User: A helix-binding site can be greasy and charged at once, so a binder has to bury oily side chains without stranding charges. This target, the DprA winged helix domain-containing protein from an Acidobacteriota bacterium, looks like such a case. Here are the two chains.
Target sequence: MRLALTPETGAESPGAQTASLFQEPSLSPHEKKIYKVLKADEAMHLDEIIEKLELELSSSEIFAAMFELELAGKVKQRPGKNFVRSFSLTCF
Starting binder sequence: MSSRRSRRERREAIWAFYQATKAEVYAEIRQILAEARRGRRSAEEVQKAIKEIVKRFIARIEAAANS

The predicted pose of the binder on its target:
């Protein structure tokens, strides 16, 4: 059956459809904090992210919010426990 | 005392659990999307199933961190 999702952004990447499903204009408070500490143009190591936020978020809260950011296409995991902001239209 | 090492070891264990569980969750989501493409699930059923999987994943991460 067809999905009600817009295929325009995920036509060549069906696995990115979750980003379209959960595309919300607002991030949760925890997600906003993580997104703000990330750099726009270079990856940040997980240990640095945790260190910057350890007074505000526990490791589990960071991992959970980071996972949701990945599903939303806002963050991408790079090799070596590194994370970078992703462009909002797709998560590939 | 080795409490500092214990915190590092706990964090590494949670990270390993997160990575393994994330791979499982992505595999489940891919299966759900494949079923939807074959007409076996509606868009509403897909959204609901994925939201439940994500909620379960987050609860598992929190439980692992608090154990």
């Amino acid at each position: 059956m067809r999905l009600a999702l817009t295929p325009e952004t995920g036509a060549e990447s069906p696995g990115a459809q979750t980003a379209s499903l959960f595309q919300e204009p607002s991030l949760s408070p925890h997600e906003k904090k993580i997104y703000k500490v990330l750099k726009a143009d270079e990856a940040m190591h997980l240990d640095e992210i945790i260190e910057k936020l350890e007074l505000e978020l526990s490791s589990s809260e960071i991992f959970a919010a980071m996972f949701e950011l990945e599903l939303a296409g806002k963050v991408k995991q790079r090799p070596g426990k590194n994370f970078v902001r992703s462009f909002s239209l797709t998560c590939f | 005392m080795s409490s500092r090492r214990s915190r590092r070891e706990r964090r590494e264990a949670i990270w390993a659990f997160y990575q393994a569980t994330k791979a499982e969750v992505y595999a489940e989501i891919r299966q759900i999307l494949a079923e939807a493409r074959r007409g076996r699930r509606s868009a509403e059923e897909v959204q609901k199933a994925i939201k439940e999987i994500v909620k379960r994943f987050i609860a598992r991460i929190e439980a692992a961190a608090n154990s």
What does the site ask for?

Model: The target offers an oily strip, with F63, F67 and L71 at its center and F22, L46 and F83 around it. Charges border it: acidic D47, E68 and E70, and basic K81. S58, S59 and S60 add a polar edge. The 67-residue binder lays two helices here. Helix 1 brings W15, Y18, K22 and Y26; helix 2 brings I50, V54, F57, I58 and I61. All structures and binding outcomes discussed here are computed, none measured.

User: Take a mutant with L33D and A36Y on helix 1 and I58S on helix 2. How does it do?

Model: Predicted binding is unchanged, so the starting design stays the best design so far. L33 packs on target Q17, and D33 loses that contact. A36 touches nothing steadily, nor does Y36. I58 packs on target A64, while S58 only grazes it. These contacts were probably minor ones in the model.

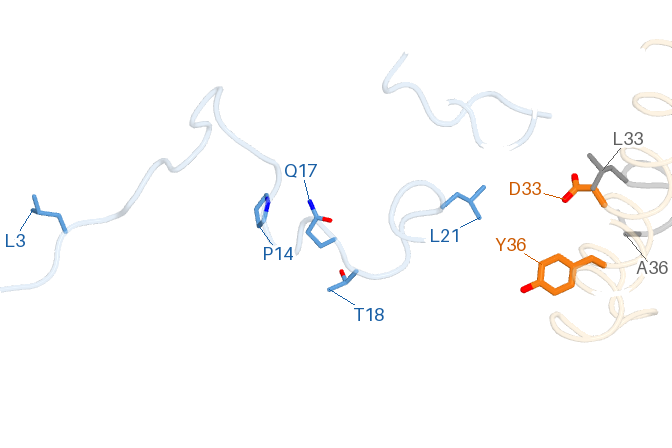
Close-up of L33D and A36Y near target Q17, T18 and L21, with old side chains gray, new ones orange and target residues blue. Here and below, any dashes link polar atoms that lie close in one sampled model; the text counts only contacts that most of the models share.

User: What about I61Q alone, near the end of helix 2?

Model: This mutant is predicted to bind about as well as the best design so far, which is kept. I61 packs on target S60; Q61 makes only slight contact there. Since S60 is polar, an oily side chain may have gained little from it.

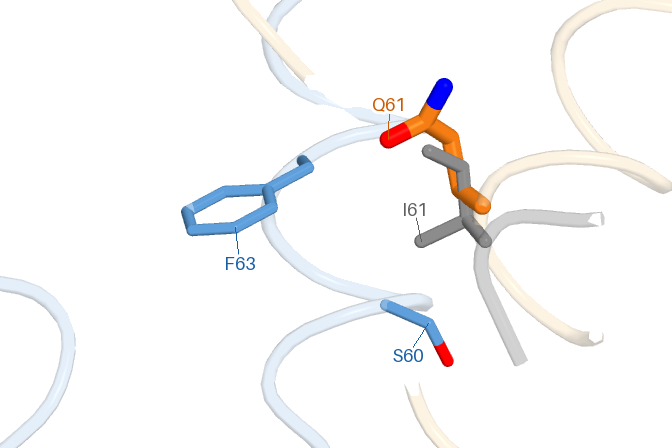
Close-up of I61Q beside target S60 and F63.

User: Next, I14V and Y18S together, both on helix 1.

Model: Predicted binding is improved, and both mutations are carried forward. V14 still packs on target F63, as I14 did. Y18 packs on F63 and F67, whereas S18 has only a faint touch on F63. Elsewhere, binder R11 now packs on target S59. Smaller side chains may fit better against F63, but the pair was tested together, so neither mutation earns the credit alone.

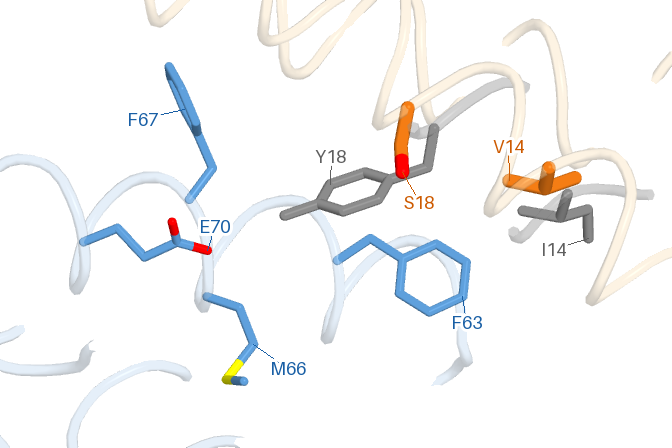
Close-up of I14V and Y18S with target F63, M66, F67 and E70.

User: And Y26R, further along helix 1?

Model: It is a better predicted binder, and R26 joins the best design so far. Y26 packs on target F67 and L71. R26 keeps the F67 contact, gives up L71 and forms a salt bridge with E70. As this is a single mutation, the gain is its own, and the likely reason is positive charge meeting the acidic E70.

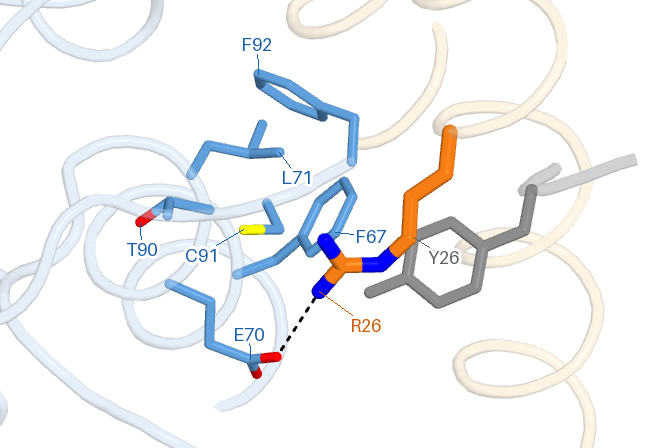
Close-up of Y26R with target F67, E70, L71 and C91.

User: Now I61W with E62R, neighbors on helix 2.

Model: Predicted binding is greatly reduced, and the mutant is set aside. Before, I61 packs on target S60 and E62 grazes it. Afterward the model no longer places the binder with confidence, so there are no new contacts to interpret. Tryptophan's bulk is one possible cause, but the reversed charge at 62 could equally matter.

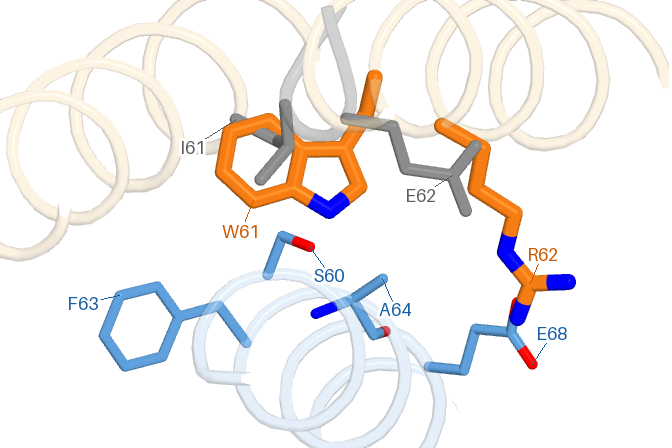
Close-up of I61W and E62R near target S60, F63, A64 and E68.

User: How about E12F on helix 1, with V46K and I58V on helix 2?

Model: This is a much poorer predicted binder, so the best design so far stands. E12 has a salt bridge with target K81, although it also sits near the like-charged D47. V46 has no steady contact, and I58 packs on A64. The mutant's placement is uncertain. F12 cannot pair with K81, which may contribute, but the three mutations can't be separated.

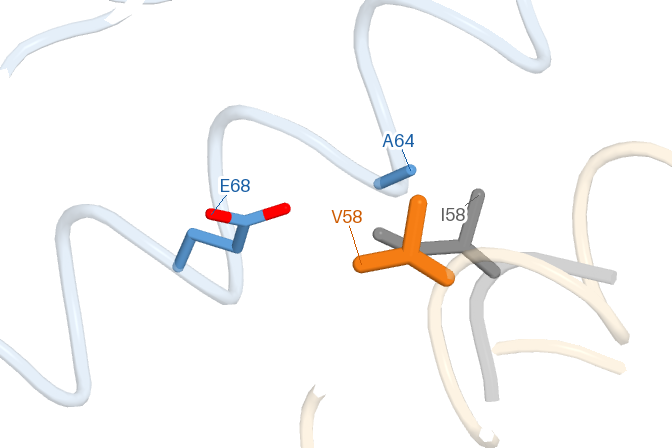
Close-up of I58V with target A64 and E68.

User: Try R30G and L33M on helix 1, plus E62P on helix 2.

Model: Predicted binding falls a long way, and none of the three is kept. R30 touches no target residue steadily, and neither does G30. L33 packs on target F92, while M33 moves to L21. Position 62 merely grazes S60 either way. The wider loss is at F67, where binder R26 and F57 both let go. Glycine and proline both tend to disturb helices, a plausible cause.

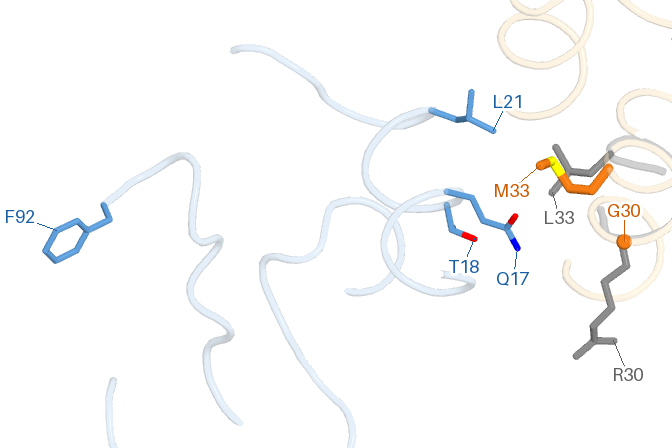
Close-up of R30G and L33M with target Q17, T18, L21 and F92.

User: W15F and R30V, both on helix 1?

Model: The drop in predicted binding is large, and the best design so far is unchanged. W15 packs on target L46, F63, K81 and F83, and F15 is modelled against the same four. R30 and V30 both lack steady contacts. The contacts therefore don't explain the result; phenylalanine's smaller ring may fill the pocket less well, but R30V could also be involved.

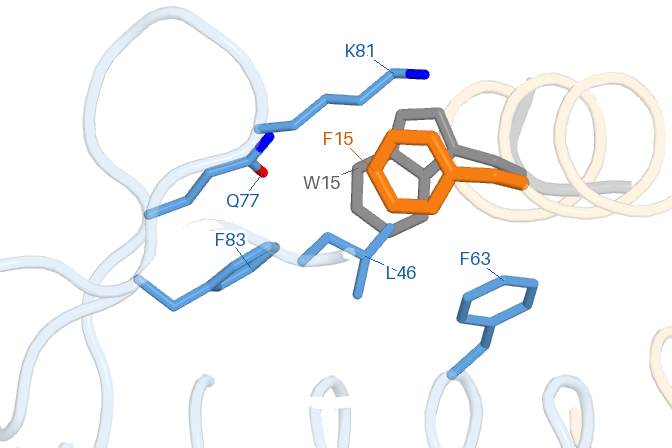
Close-up of W15F with target L46, F63, Q77, K81 and F83.

User: Then E12D on helix 1, with V54L and I58L on helix 2.

Model: Predicted binding is improved, and all three are carried forward. D12 keeps the salt bridge with target K81 and is no longer close to D47. V54 packs on E68 alone, but L54 also reaches F67 and L71. L58 stays on A64, which I61 now contacts too. Leucine's larger oily surface at 54 probably helps, though the mutations came as a set.

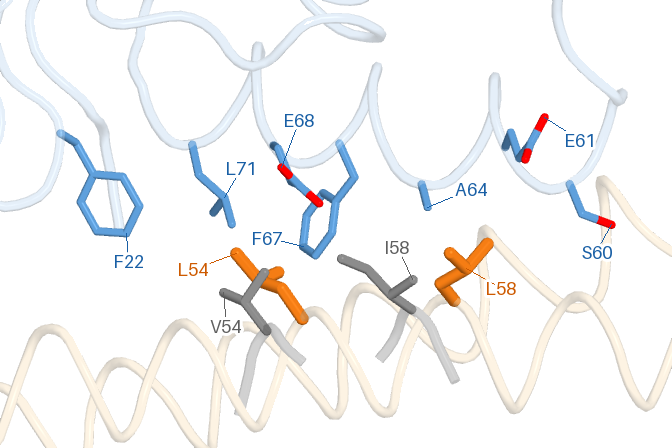
Close-up of V54L and I58L with target A64, F67, E68 and L71.

User: What do L33K on helix 1 and I61L on helix 2 do?

Model: They leave predicted binding unchanged, and the best design so far keeps L33 and I61. K33 loses L33's packing on target F92, and binder I29 loses its contact there as well. L61 holds on to S60, F63 and A64, and its backbone gains a hydrogen bond to S60. Gains and losses may simply offset each other.

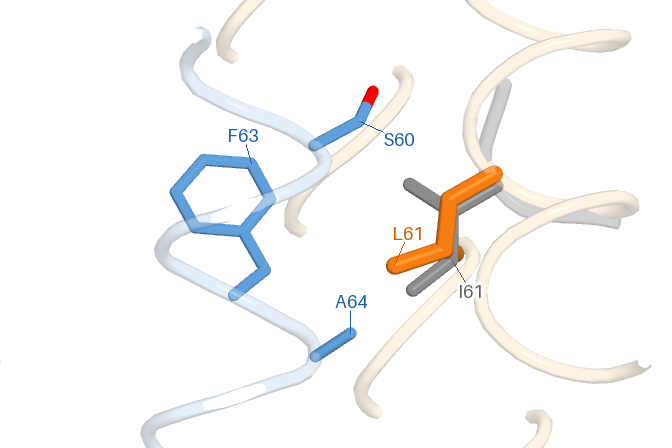
Close-up of I61L with target S60, F63 and A64.

User: Same pair, adding R56A on helix 2?

Model: Again there is no real change in predicted binding, and nothing is carried forward. R56 has no steady target contact, nor does A56. The other contacts change just as they do without it, so R56 seems to matter little in this setting.

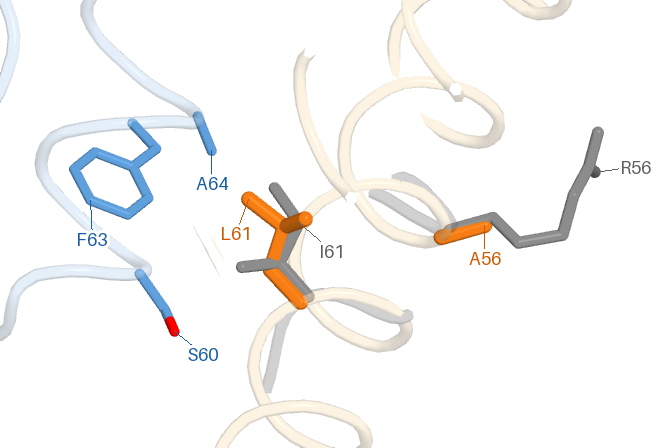
Close-up of I61L and R56A with target S60, F63 and A64.

User: Consider Q19F on helix 1, with E62K and A65R on helix 2.

Model: Predicted binding is much reduced, and the mutant is dropped. Q19 hydrogen-bonds to target Q77, but F19 only brushes it. E62 sits near the like-charged E61; K62 removes that clash yet gains only a light touch on S60. R65 skims S58, S59 and S60. Binder D12 also loses its salt bridge with K81. Replacing polar Q19 with an oily ring may be costly, though it isn't tested alone.

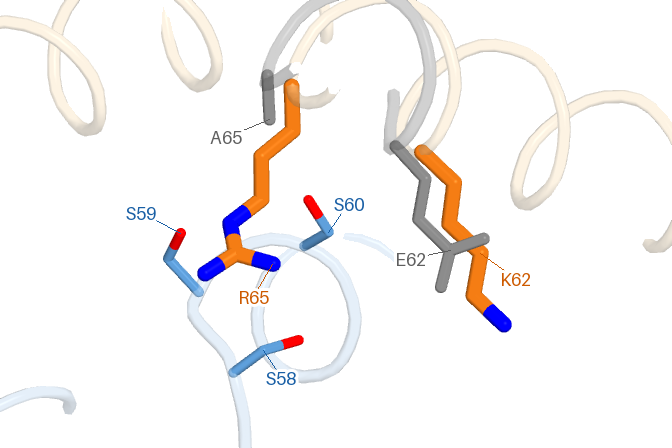
Close-up of E62K and A65R with target S58, S59 and S60.

User: R26H on helix 1 and I61M on helix 2?

Model: That mutant is a far poorer predicted binder, so R26 and I61 stay. R26 packs on target F67, pairs with E70 and hydrogen-bonds to the backbone of C91. H26 only skims F67 and L71. M61 keeps I61's packing and adds a backbone hydrogen bond to S60. Losing the charge pair with E70 is the likelier problem, but that remains an inference.

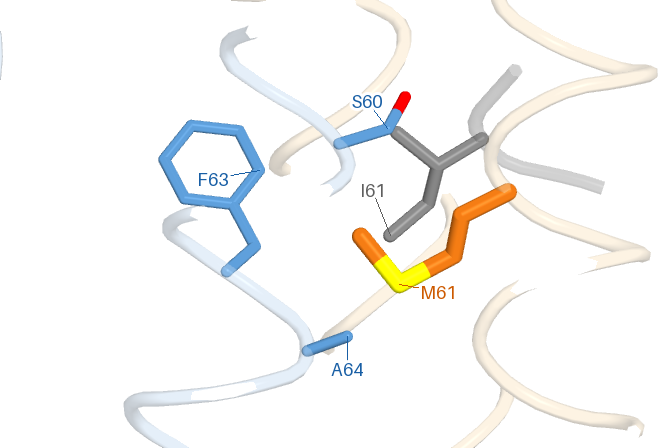
Close-up of I61M with target S60, F63 and A64.

User: K22Y alone, in the middle of helix 1?

Model: Predicted binding drops sharply, and K22 is retained. It packs on target F67, forms a salt bridge with E70 and hydrogen-bonds to Q77. With Y22 the model finds no reliable placement. Tyrosine has no positive charge to offer E70, which probably accounts for much of the loss.

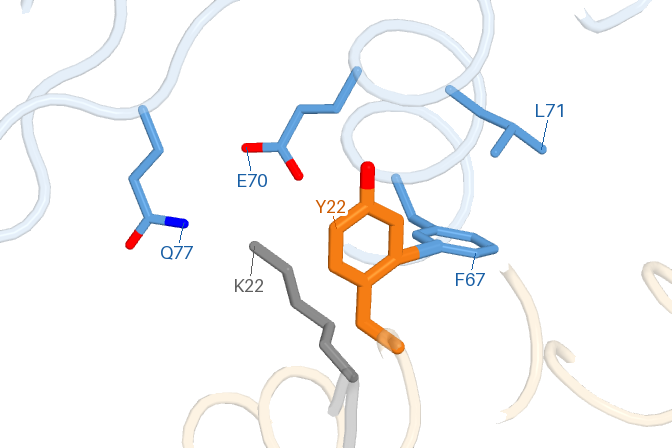
Close-up of K22Y with target F67, E70, L71 and Q77.

User: And V14Y with R26Y on helix 1, plus Q47Y on helix 2?

Model: Predicted binding is far worse, and the best design so far remains. V14 packs on target F63, R26 serves F67, E70 and C91, and Q47 has no steady contact. The mutant's pose is too uncertain to read. Y26 would give up the charge pair with E70, and Y14 adds bulk facing F63; either may contribute.

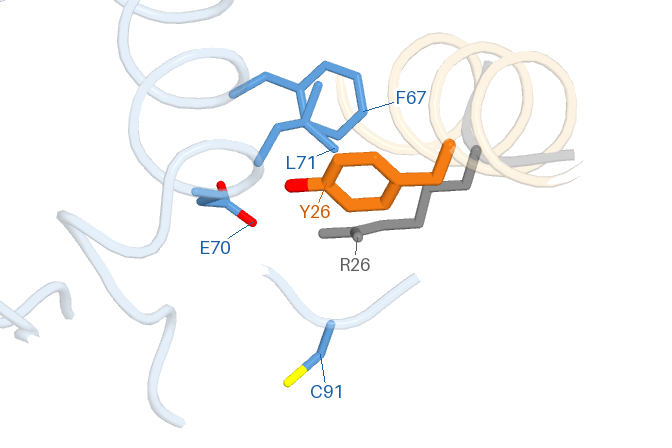
R26Y laid onto the earlier design's pose, with target F67, E70, L71 and C91.

User: R11K, a single mutation near the start of helix 1?

Model: It is a poorer predicted binder, by a clear but not drastic margin, so R11 stays. K11 keeps the salt bridge with target D47 and the packing on I50, but loses S59. Binder I29 and L33 also lose F92. Positive charge alone evidently doesn't replace arginine here, and the contacts don't settle why.

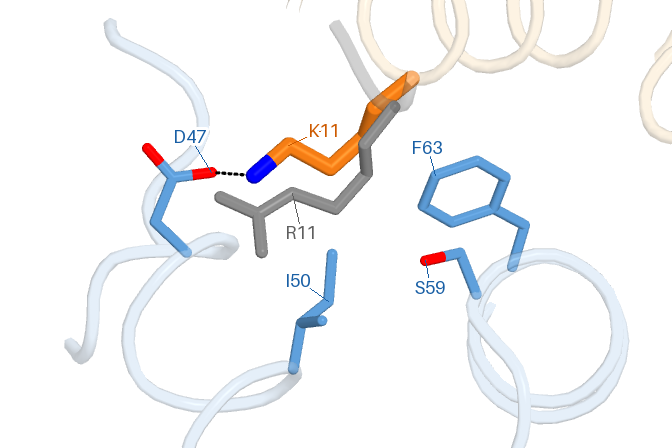
Close-up of R11K with target D47, I50, S59 and F63.

User: Now G39R, between the helices' main contact regions, with I61L and A65E on helix 2.

Model: Predicted binding is improved, and all three mutations are adopted. R39, like G39, has no steady target contact. L61 keeps its packing and gains a backbone hydrogen bond to target S60. A65 only grazes S60, while the E65 side chain hydrogen-bonds to both its side chain and backbone. R11 loses S59 and D12 loses K81, yet the result is still better. E65's polarity suits the serine, but the credit is shared.

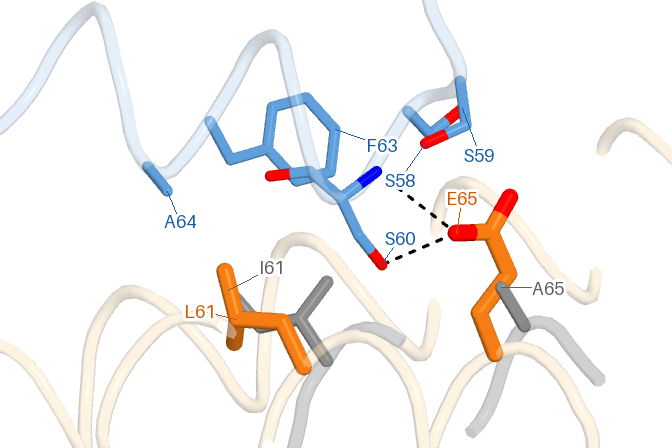
Close-up of I61L and A65E with target S58, S59, S60, F63 and A64.

User: Which design comes out on top, and what does this target want from a binder?

Model: The overall best is this last mutant, predicted to bind far better than the starting design, with a confidently modelled interface.
Final binder sequence: MSSRRSRRERRDAVWAFSQATKAEVRAEIRQILAEARRRRRSAEEVQKAIKEILKRFLARLEAAENS

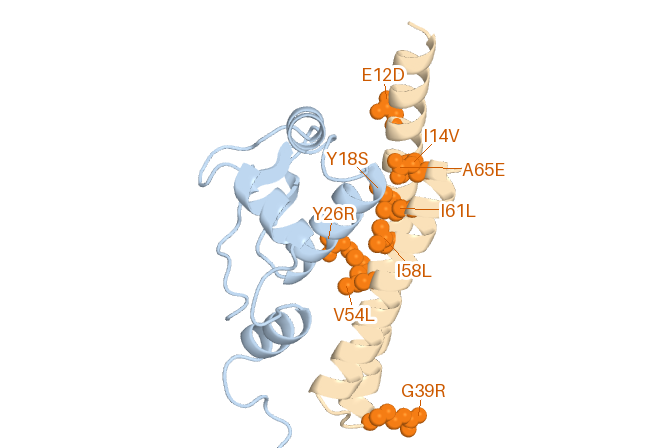
The whole final complex, target pale blue and binder pale orange, with side chains that differ from the start as orange spheres.

The predictions favor an oily core flanked by well-placed charges. On helix 1, W15 covers target L46, F63, K81 and F83, and the smaller V14 and S18 sit against F63. On helix 2, L54, F57 and L58 cover A64 and F67, with L61 beside them.

Positive charge is favored at 22 and 26, where K22 and R26 both pair with target E70; the single mutations K22Y and Y26R support this most directly. Arginine is preferred to lysine at 11, facing D47. Near S60, E65 looks useful, though it was tested only in company.

Some positions are forgiving: 61 accepts glutamine without predicted loss, and 33 tolerates a charge in the mutants tried. What the predictions advise against is removing the positive charge at 22 or 26. More tentatively, since other mutations came along, they also disfavor trimming W15, replacing Q19 with an oily ring, or placing tryptophan at 61.